Substitutions in a minibinder against the rice thioredoxin-like protein Clot

An aspartate, lodged with a proline between two cysteines, marks the binding site on the thioredoxin-like protein Clot from Oryza sativa subsp. japonica. The binder is a helical miniprotein of 63 residues.

Target sequence: MTVEKVDATVADFDAHFDKLFAAGDDAEGKVKLLLFLADRDASSNQTWCPDCNVAEPVIYDRVEAAAKGKEKDVVLLRAYVGDKPTWRDPAHPWRADPRFRLTGVPTLIRWENGAAAARLGDDEAHLADKVDAVVNAAN

Starting binder: NETTAERIFREMRLLAEEYDDDGYEALEAATRARIAGMSEQEAAELVFEEFRALEIKFDGFPN

Predicted structure:
Amino acid sequence: MTVEKVDATVADFDAHFDKLFAAGDDAEGKVKLLLFLADRDASSNQTWCPDCNVAEPVIYDRVEAAAKGKEKDVVLLRAYVGDKPTWRDPAHPWRADPRFRLTGVPTLIRWENGAAAARLGDDEAHLADKVDAVVNAAN
Amino acid sequence: NETTAERIFREMRLLAEEYDDDGYEALEAATRARIAGMSEQEAAELVFEEFRALEIKFDGFPN
Repeated sequence: MTVEKVDATVADFDAHFDKLFAAGDDAEGKVKLLLFLADRDASSNQTWCPDCNVAEPVIYDRVEAAAKGKEKDVVLLRAYVGDKPTWRDPAHPWRADPRFRLTGVPTLIRWENGAAAARLGDDEAHLADKVDAVVNAAN
Repeated sequence: NETTAERIFREMRLLAEEYDDDGYEALEAATRARIAGMSEQEAAELVFEEFRALEIKFDGFPN
């Protein structure tokens, strides 16, 4: 019962995603999560997005609790969308991507059976009970 | 041990400072009075609504 955290940018996301989230490997019993975030400012270690800064501690706390209390292995792929001008460009690749169709950060997605099985947007990702529902969703 | 509501207040203060908002201290005081006695979850929900309103006021759209 571990949490494997992997960080990706737009440039290397597909390599990480394909390795970690391969279709048809549900027999492993792992909880697979995508977390799309604003890039961090190196000087402060905070993201440029206040909503992300509020939500991250809640998300990590609930993910760690689920791994420990539910005895589940978790894969958490953190996908950084870029700086504010990059993200606000409507041509951003993850806004158009049919797998994700992102409209905001933070976005938390539970990935099951080759698709987004549950998701929280920036208006809910800071709420512990909502995060628990995504992380602990039974199929 | 920082609650979600306190994290939201910190982000609200940073936003208010960025835009040099004279009304922020009164808003925070009023919001803290409104959430007194609420559960952590209820407080987070109410404080986030105030935070979203500030984001819209200053930045126009959430991220």

All structures here are predicted, and every outcome comes from comparing computed interfaces, not from measurement. Each mutant is made from the best design so far, the incumbent, and judged against it. Positions and residues are the binder's unless assigned to the target.

Mutant 1 changes A to R at position 30 in helix 2, with E to K at position 49 and F to L at position 58 in helix 3. None of the old residues touches the target steadily. The mutant scores above the start and becomes the incumbent. The new residues make no steady contact either, and although R7 now rests against target V54, the contacts do not readily explain the gain.

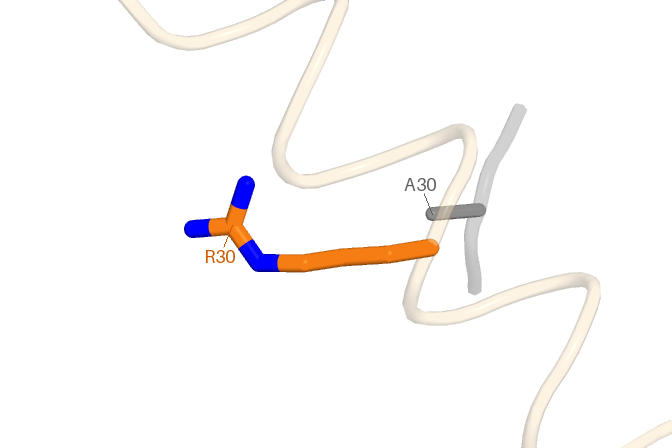
A to R at position 30, old side chain gray and new orange; target residues, blue in the close-ups, are too distant to appear here. Here and below, any dashes link polar atoms that lie close in one sampled model; some don't hold up in repeat predictions, and the text doesn't count them.

Mutant 2 changes I to T at position 8 in helix 1 and E to H at position 55 in helix 3. I8 lies against target V54, while E55 holds its negative charge near target D51, the aspartate between the cysteines. The pair is predicted to be tolerated, and the incumbent stays. T8 only grazes target V54, and H55 meets target P50 and hydrogen-bonds to target D51. Any relief from repulsion may be offset by R52 losing its salt bridge to that aspartate.

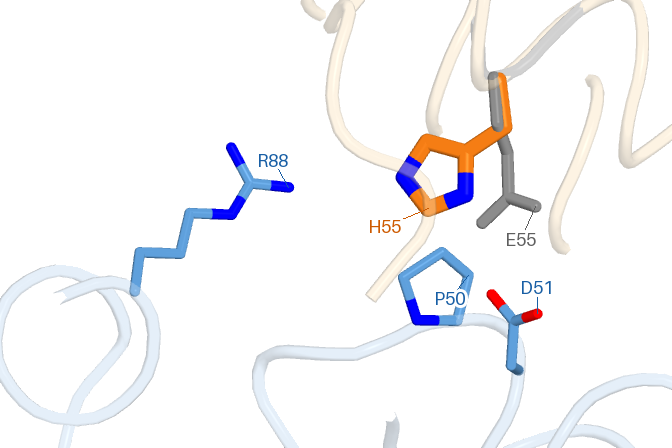
E to H at position 55, with target P50, D51 and R88.

Mutant 3 changes E to Q at position 42, a helix 3 site without steady target contact. The modelled interaction is essentially unchanged, so the substitution is not kept. Q42 also stays clear of the target, which probably explains why its charge matters little.

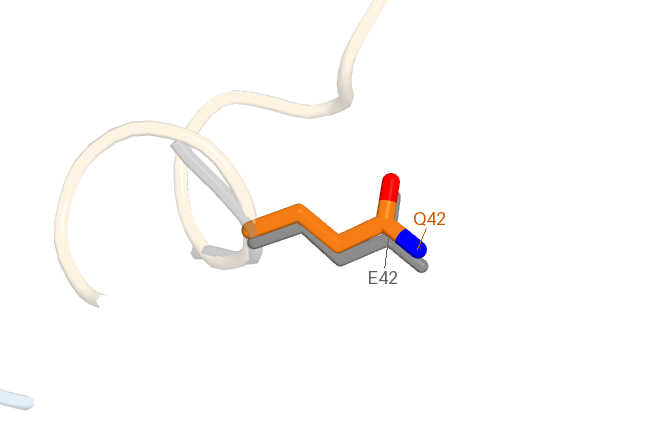
E to Q at position 42, with no target residue near enough to draw.

Mutant 4 changes F to K at position 48 and D to W at position 59, both in helix 3. F48 lies against target D123 and H126, and D59 forms salt bridges with target K84 and R88. The calculation strongly disfavors this pair. K48 pairs with target D51 and D122, while R52 loses its bridge to the former, and W59 exchanges its predecessor's salt bridges for contact with target P50. Losing either the aromatic packing or the acidic anchor could be responsible.

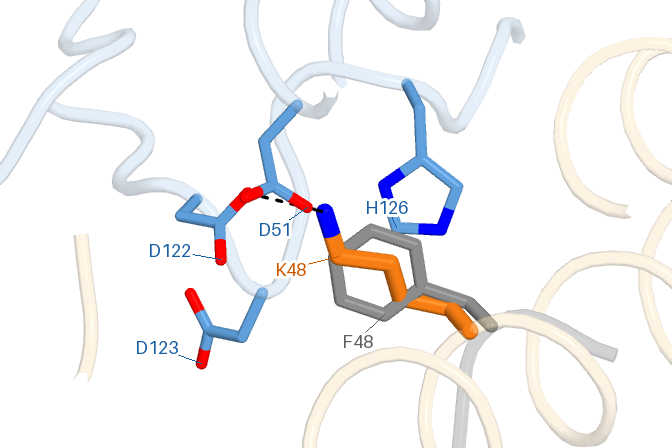
F to K at position 48, with target D51, D122, D123 and H126.

Mutant 5 changes T to V at position 4 in helix 1 and G to S at position 23 in helix 2. T4 touches target H126, and G23 has no steady partner. The result scores about level with the incumbent, which remains. Valine, similar to threonine in shape, keeps the same contact, suggesting that the hydroxyl is dispensable. S23 stays off the interface.

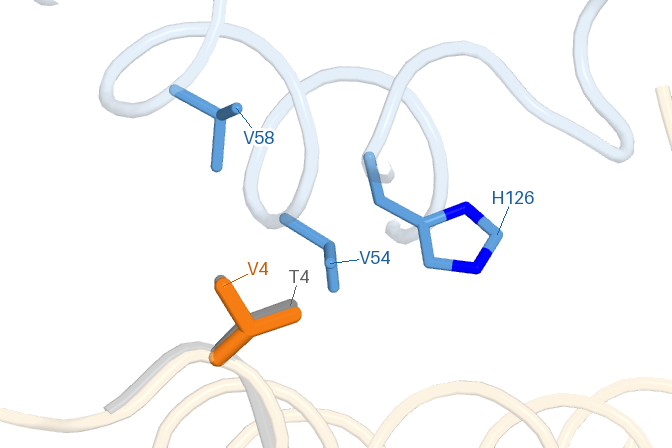
T to V at position 4, with target V54, V58 and H126.

Mutant 6 changes I to W at position 8, F to N at position 48 and E to H at position 55. The old residues sit by target V54, target D123 and H126, and target D51, respectively. The modelled interaction gets much weaker. W8 reaches target D51, V54 and H126, but N48 retains only target H126, H55 has no steady contact, and E11 leaves target N53 and V54. Crowding by tryptophan and the missing phenyl ring are both plausible causes.

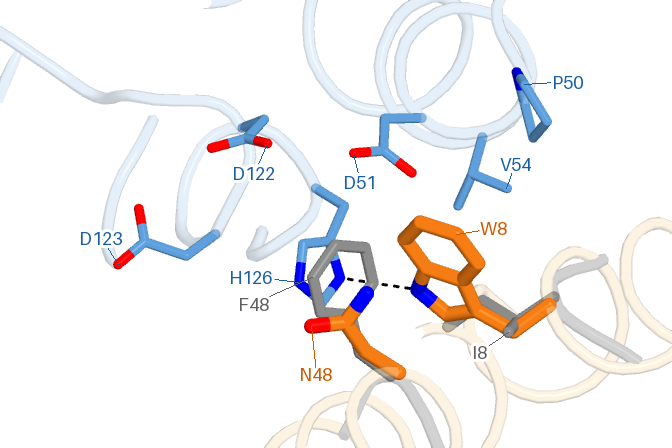
I to W at position 8 and F to N at position 48, with target D51, V54, D123 and H126.

Mutant 7 changes I to T at position 8 and E to Q at position 11, both in helix 1. I8 contacts target V54, and E11 lies across target P50, N53 and V54. The pair is predicted to be slightly advantageous and is carried forward. Q11 keeps that packing and adds hydrogen bonds to target Q46 and N53. T8 only brushes target V54, whose backbone now accepts a hydrogen bond from R7. These polar contacts may supply the gain, though neither substitution is tested alone.

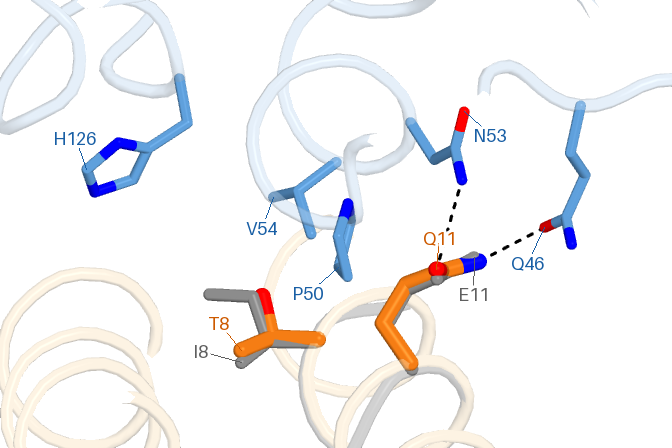
E to Q at position 11 and I to T at position 8, with target Q46, P50, N53 and V54.

Mutant 8 changes L to Y at position 14 in helix 1, with A to M at position 44 and D to V at position 59 in helix 3. L14 skims target Q46, A44 skims target H126 and L127, and D59 bridges target K84 and R88. It scores far below the incumbent. The binder can no longer be placed reliably, so new contacts cannot be read. Added bulk at close quarters, or the removal of the acid, might be the cause.

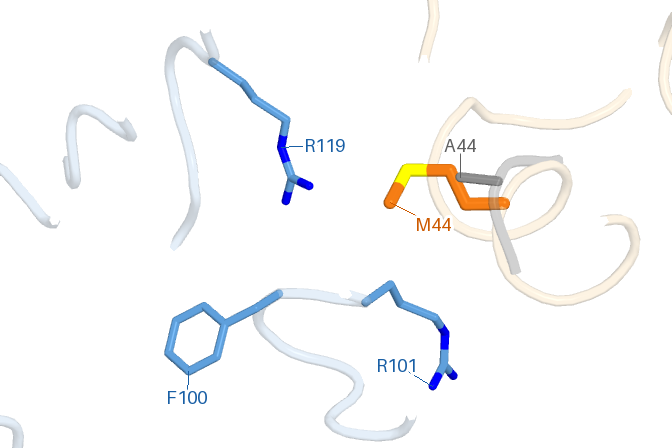
A to M at position 44, with the old binder laid onto the new pose, near target F100, R101 and R119.

Mutant 9 changes T to F at position 4, R to N at position 52 in helix 3 and N to Y at position 63 in the terminal loop. T4 touches target H126, R52 bridges target D51 and D122, and N63 meets target G104 while its backbone hydrogen-bonds to target W87. The combination is predicted to be severely damaging. F4 adds contact with target V54, and Y63 keeps the backbone bond and reaches target R95, but N52 scarcely reaches target D51. The lost salt bridges are the likeliest explanation.

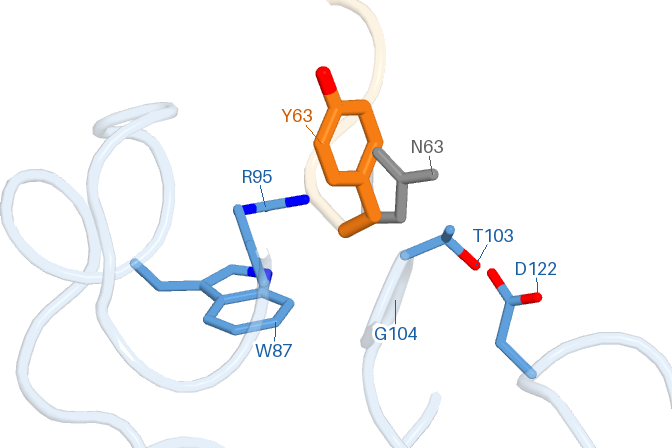
N to Y at position 63, with target W87, R95 and G104.

Mutant 10 changes Q to K at position 41 and E to M at position 45 in helix 3, with N to Y at position 63. Q41 hydrogen-bonds to target D129, E45 leans on target L127, and N63 meets target W87 and G104. The calculation shows no real preference, and the incumbent stands. K41 forms a salt bridge with target D129, M45 still covers target L127, and Y63 settles against target W48, C49 and P50. Since tyrosine is accommodated here, mutant 9 probably suffers from its other substitutions.

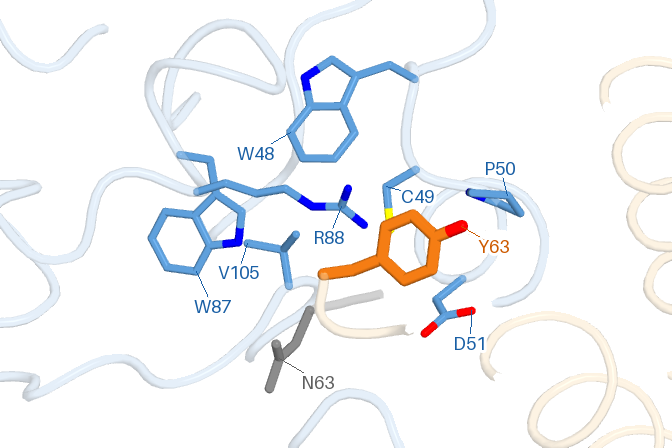
N to Y at position 63, with target W48, C49, P50, W87 and V105.

Mutant 11 changes T to W at position 8 and Q to W at position 11. T8 lightly touches target V54, and Q11 hydrogen-bonds to target Q46 and N53. The modelled interaction gets weaker. W8 spreads over target D51, V54 and H126, but W11 lacks the glutamine's hydrogen bonds, R7 loses its bond to the target backbone, and F51 leaves target D51. The large rings appear to displace their neighbors' contacts.

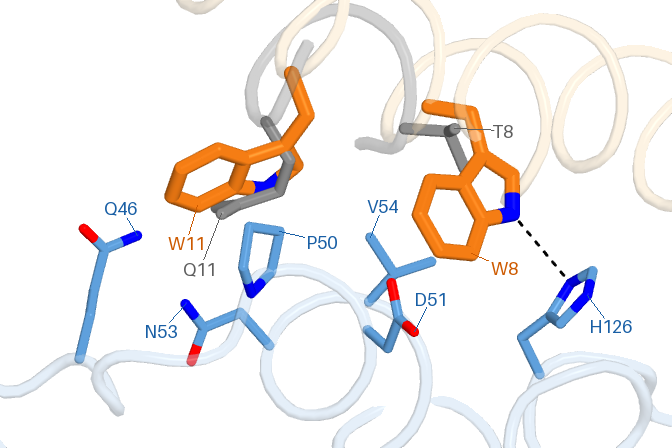
Q to W at position 11 and T to W at position 8, with target Q46, N53, V54 and H126.

Mutant 12 changes Q to Y at position 41, E to H at position 55 and N to S at position 63. Beforehand, Q41 bonds to target D129, E55 sits near target D51, and N63 meets target W87 and G104. The set is predicted to be tolerated but is not adopted. Y41 lies on target L127 and D129, H55 and S63 both hydrogen-bond to target D51, and S63 also bonds to the backbone of target V105. The extra bonds bring no clear benefit, perhaps because polar groups must give up water to form them.

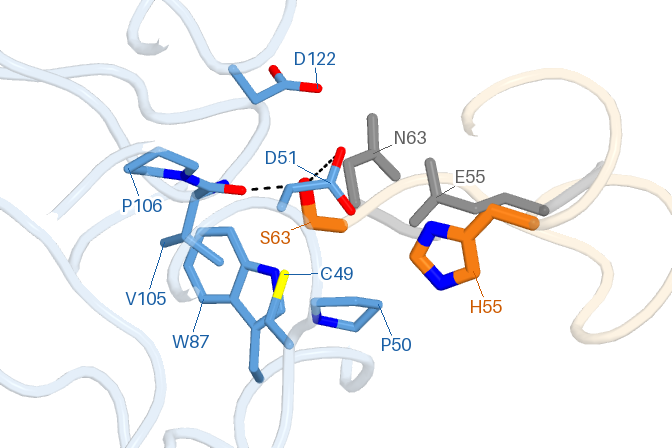
N to S at position 63 and E to H at position 55, with target C49, P50, D51 and V105.

Mutant 13 changes T to M at position 4 and F to I at position 51 in helix 3. T4 touches target H126, and F51 covers target P50 and D51. This mutant is heavily disfavored by the calculation. M4 adds contact with target V54, but I51 hardly reaches the ring's former partners, and Q11 slips off target P50. Aromatic rings sit well against proline, so the shorter, branched isoleucine is the main suspect.

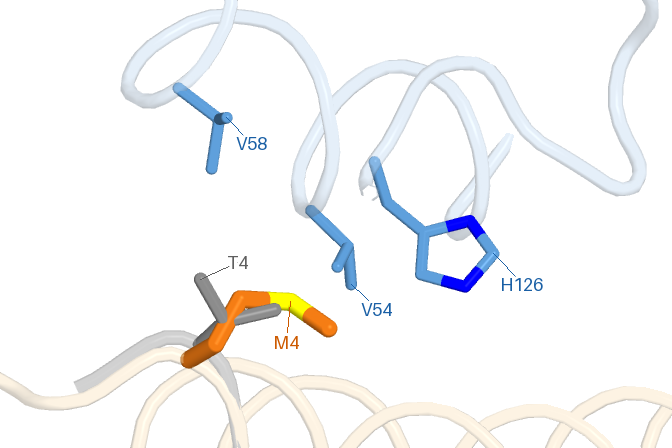
T to M at position 4, with target V54, V58 and H126.

Mutant 14 changes T to L at position 4, Q to E at position 11 and F to W at position 61 in the terminal loop. T4 touches target H126, Q11 bonds to target Q46 and N53, and the F61 backbone bonds to target R88. It scores about the same as the incumbent, which is retained. L4 preserves its contact, E11 hydrogen-bonds only to target N53, and W61 just skims target R88. Any advantage of glutamine at position 11 therefore seems small.

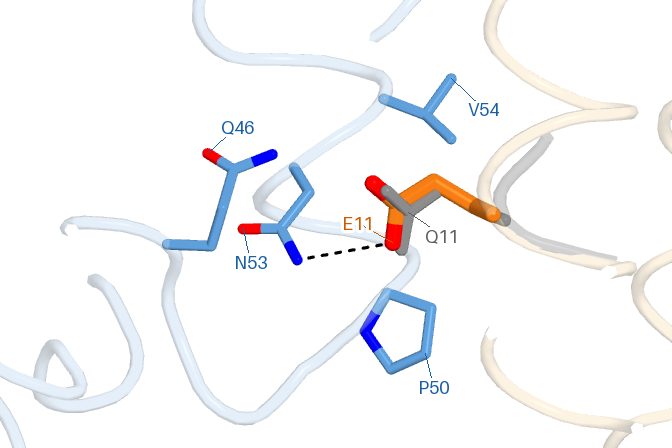
Q to E at position 11, with target Q46, P50, N53 and V54.

Mutant 15 changes F to E at position 61, where the backbone hydrogen-bonds to target R88. The modelled interaction gets slightly stronger, making this the incumbent. E61 keeps that bond and adds packing and a salt bridge with the same arginine, while N63 gains contact with target W48 and C49. As a lone substitution it earns the credit, probably through charge pairing.

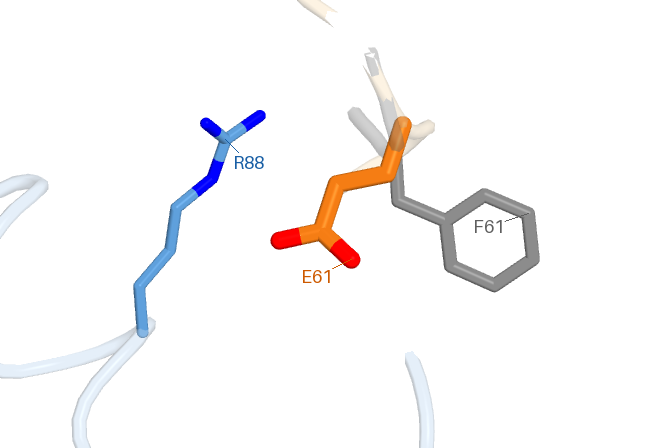
F to E at position 61, with target R88.

Mutant 16 changes T to Q at position 4, T to M at position 8 and R to Y at position 52. The threonines touch target H126 and V54, respectively, and R52 bridges target D51 and D122. The trio is predicted to be damaging. Q4 bonds to the backbone of target H126 and M8 stays on target V54, but Y52 finds no steady partner. As in mutant 9, the acidic patch probably misses its counter-charge.

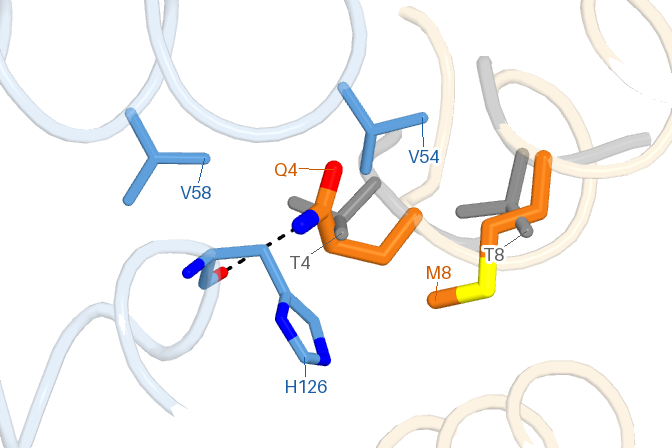
T to Q at position 4 and T to M at position 8, with target V54, V58 and H126.

Mutant 17 changes Q to R at position 41 and E to Q at position 55. Q41 hydrogen-bonds to target D129, and E55 lies near target D51. It scores below the incumbent. R41 pairs with target D129 but approaches the positive target K130, while Q55 bonds to target D51. Meanwhile E45, F48 and F51 lose contact with target L127, D123 and D51, respectively. Because K41 and H55 are tolerated in other mutants, disturbed packing may explain more than charge alone.

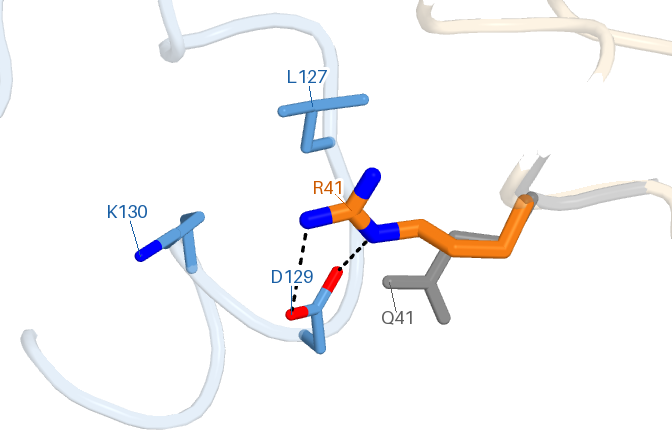
Q to R at position 41, with target L127, D129 and K130.

The best design overall is mutant 15, which scores far above the start. It carries R30, K49 and L58 from mutant 1, T8 and Q11 from mutant 7, and its own E61.

Final binder: NETTAERTFRQMRLLAEEYDDDGYEALEARTRARIAGMSEQEAAELVFKEFRALEIKLDGEPN

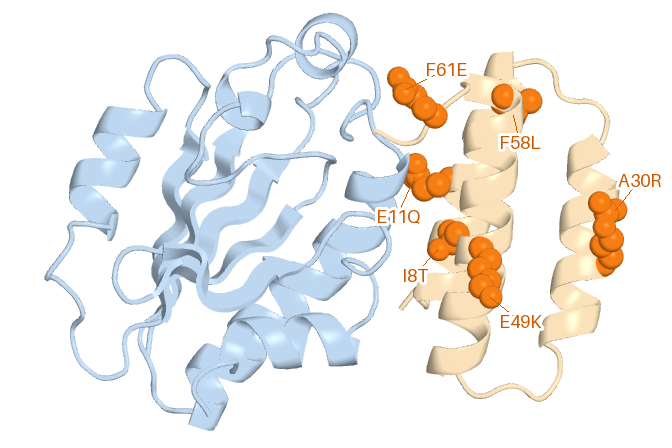
The final complex, target pale blue and binder pale orange, with side chains that differ from the start as orange spheres.

The predictions favor a binder whose helix 3 carries the interface: aromatic F48 against target D123 and H126, aromatic F51 over target P50 and D51, positive R52 pairing with target D51 and D122, and acidic D59 facing target K84 and R88. Every mutant that replaces one of these is disfavored, although each also carries other substitutions. An additional acid at position 61, beside target R88, is slightly favored, as is the combination of a small T8 and a hydrogen-bonding Q11 near target Q46, N53 and V54.

The calculation leaves more freedom at the edges, accepting valine or leucine at position 4, lysine or tyrosine at 41, methionine at 45, and serine or tyrosine at 63. Mutants that remove the negative charge at position 55 show no predicted gain. The predictions argue against tryptophan at position 8, and against adding contacts at the expense of the central aromatic packing and salt bridges.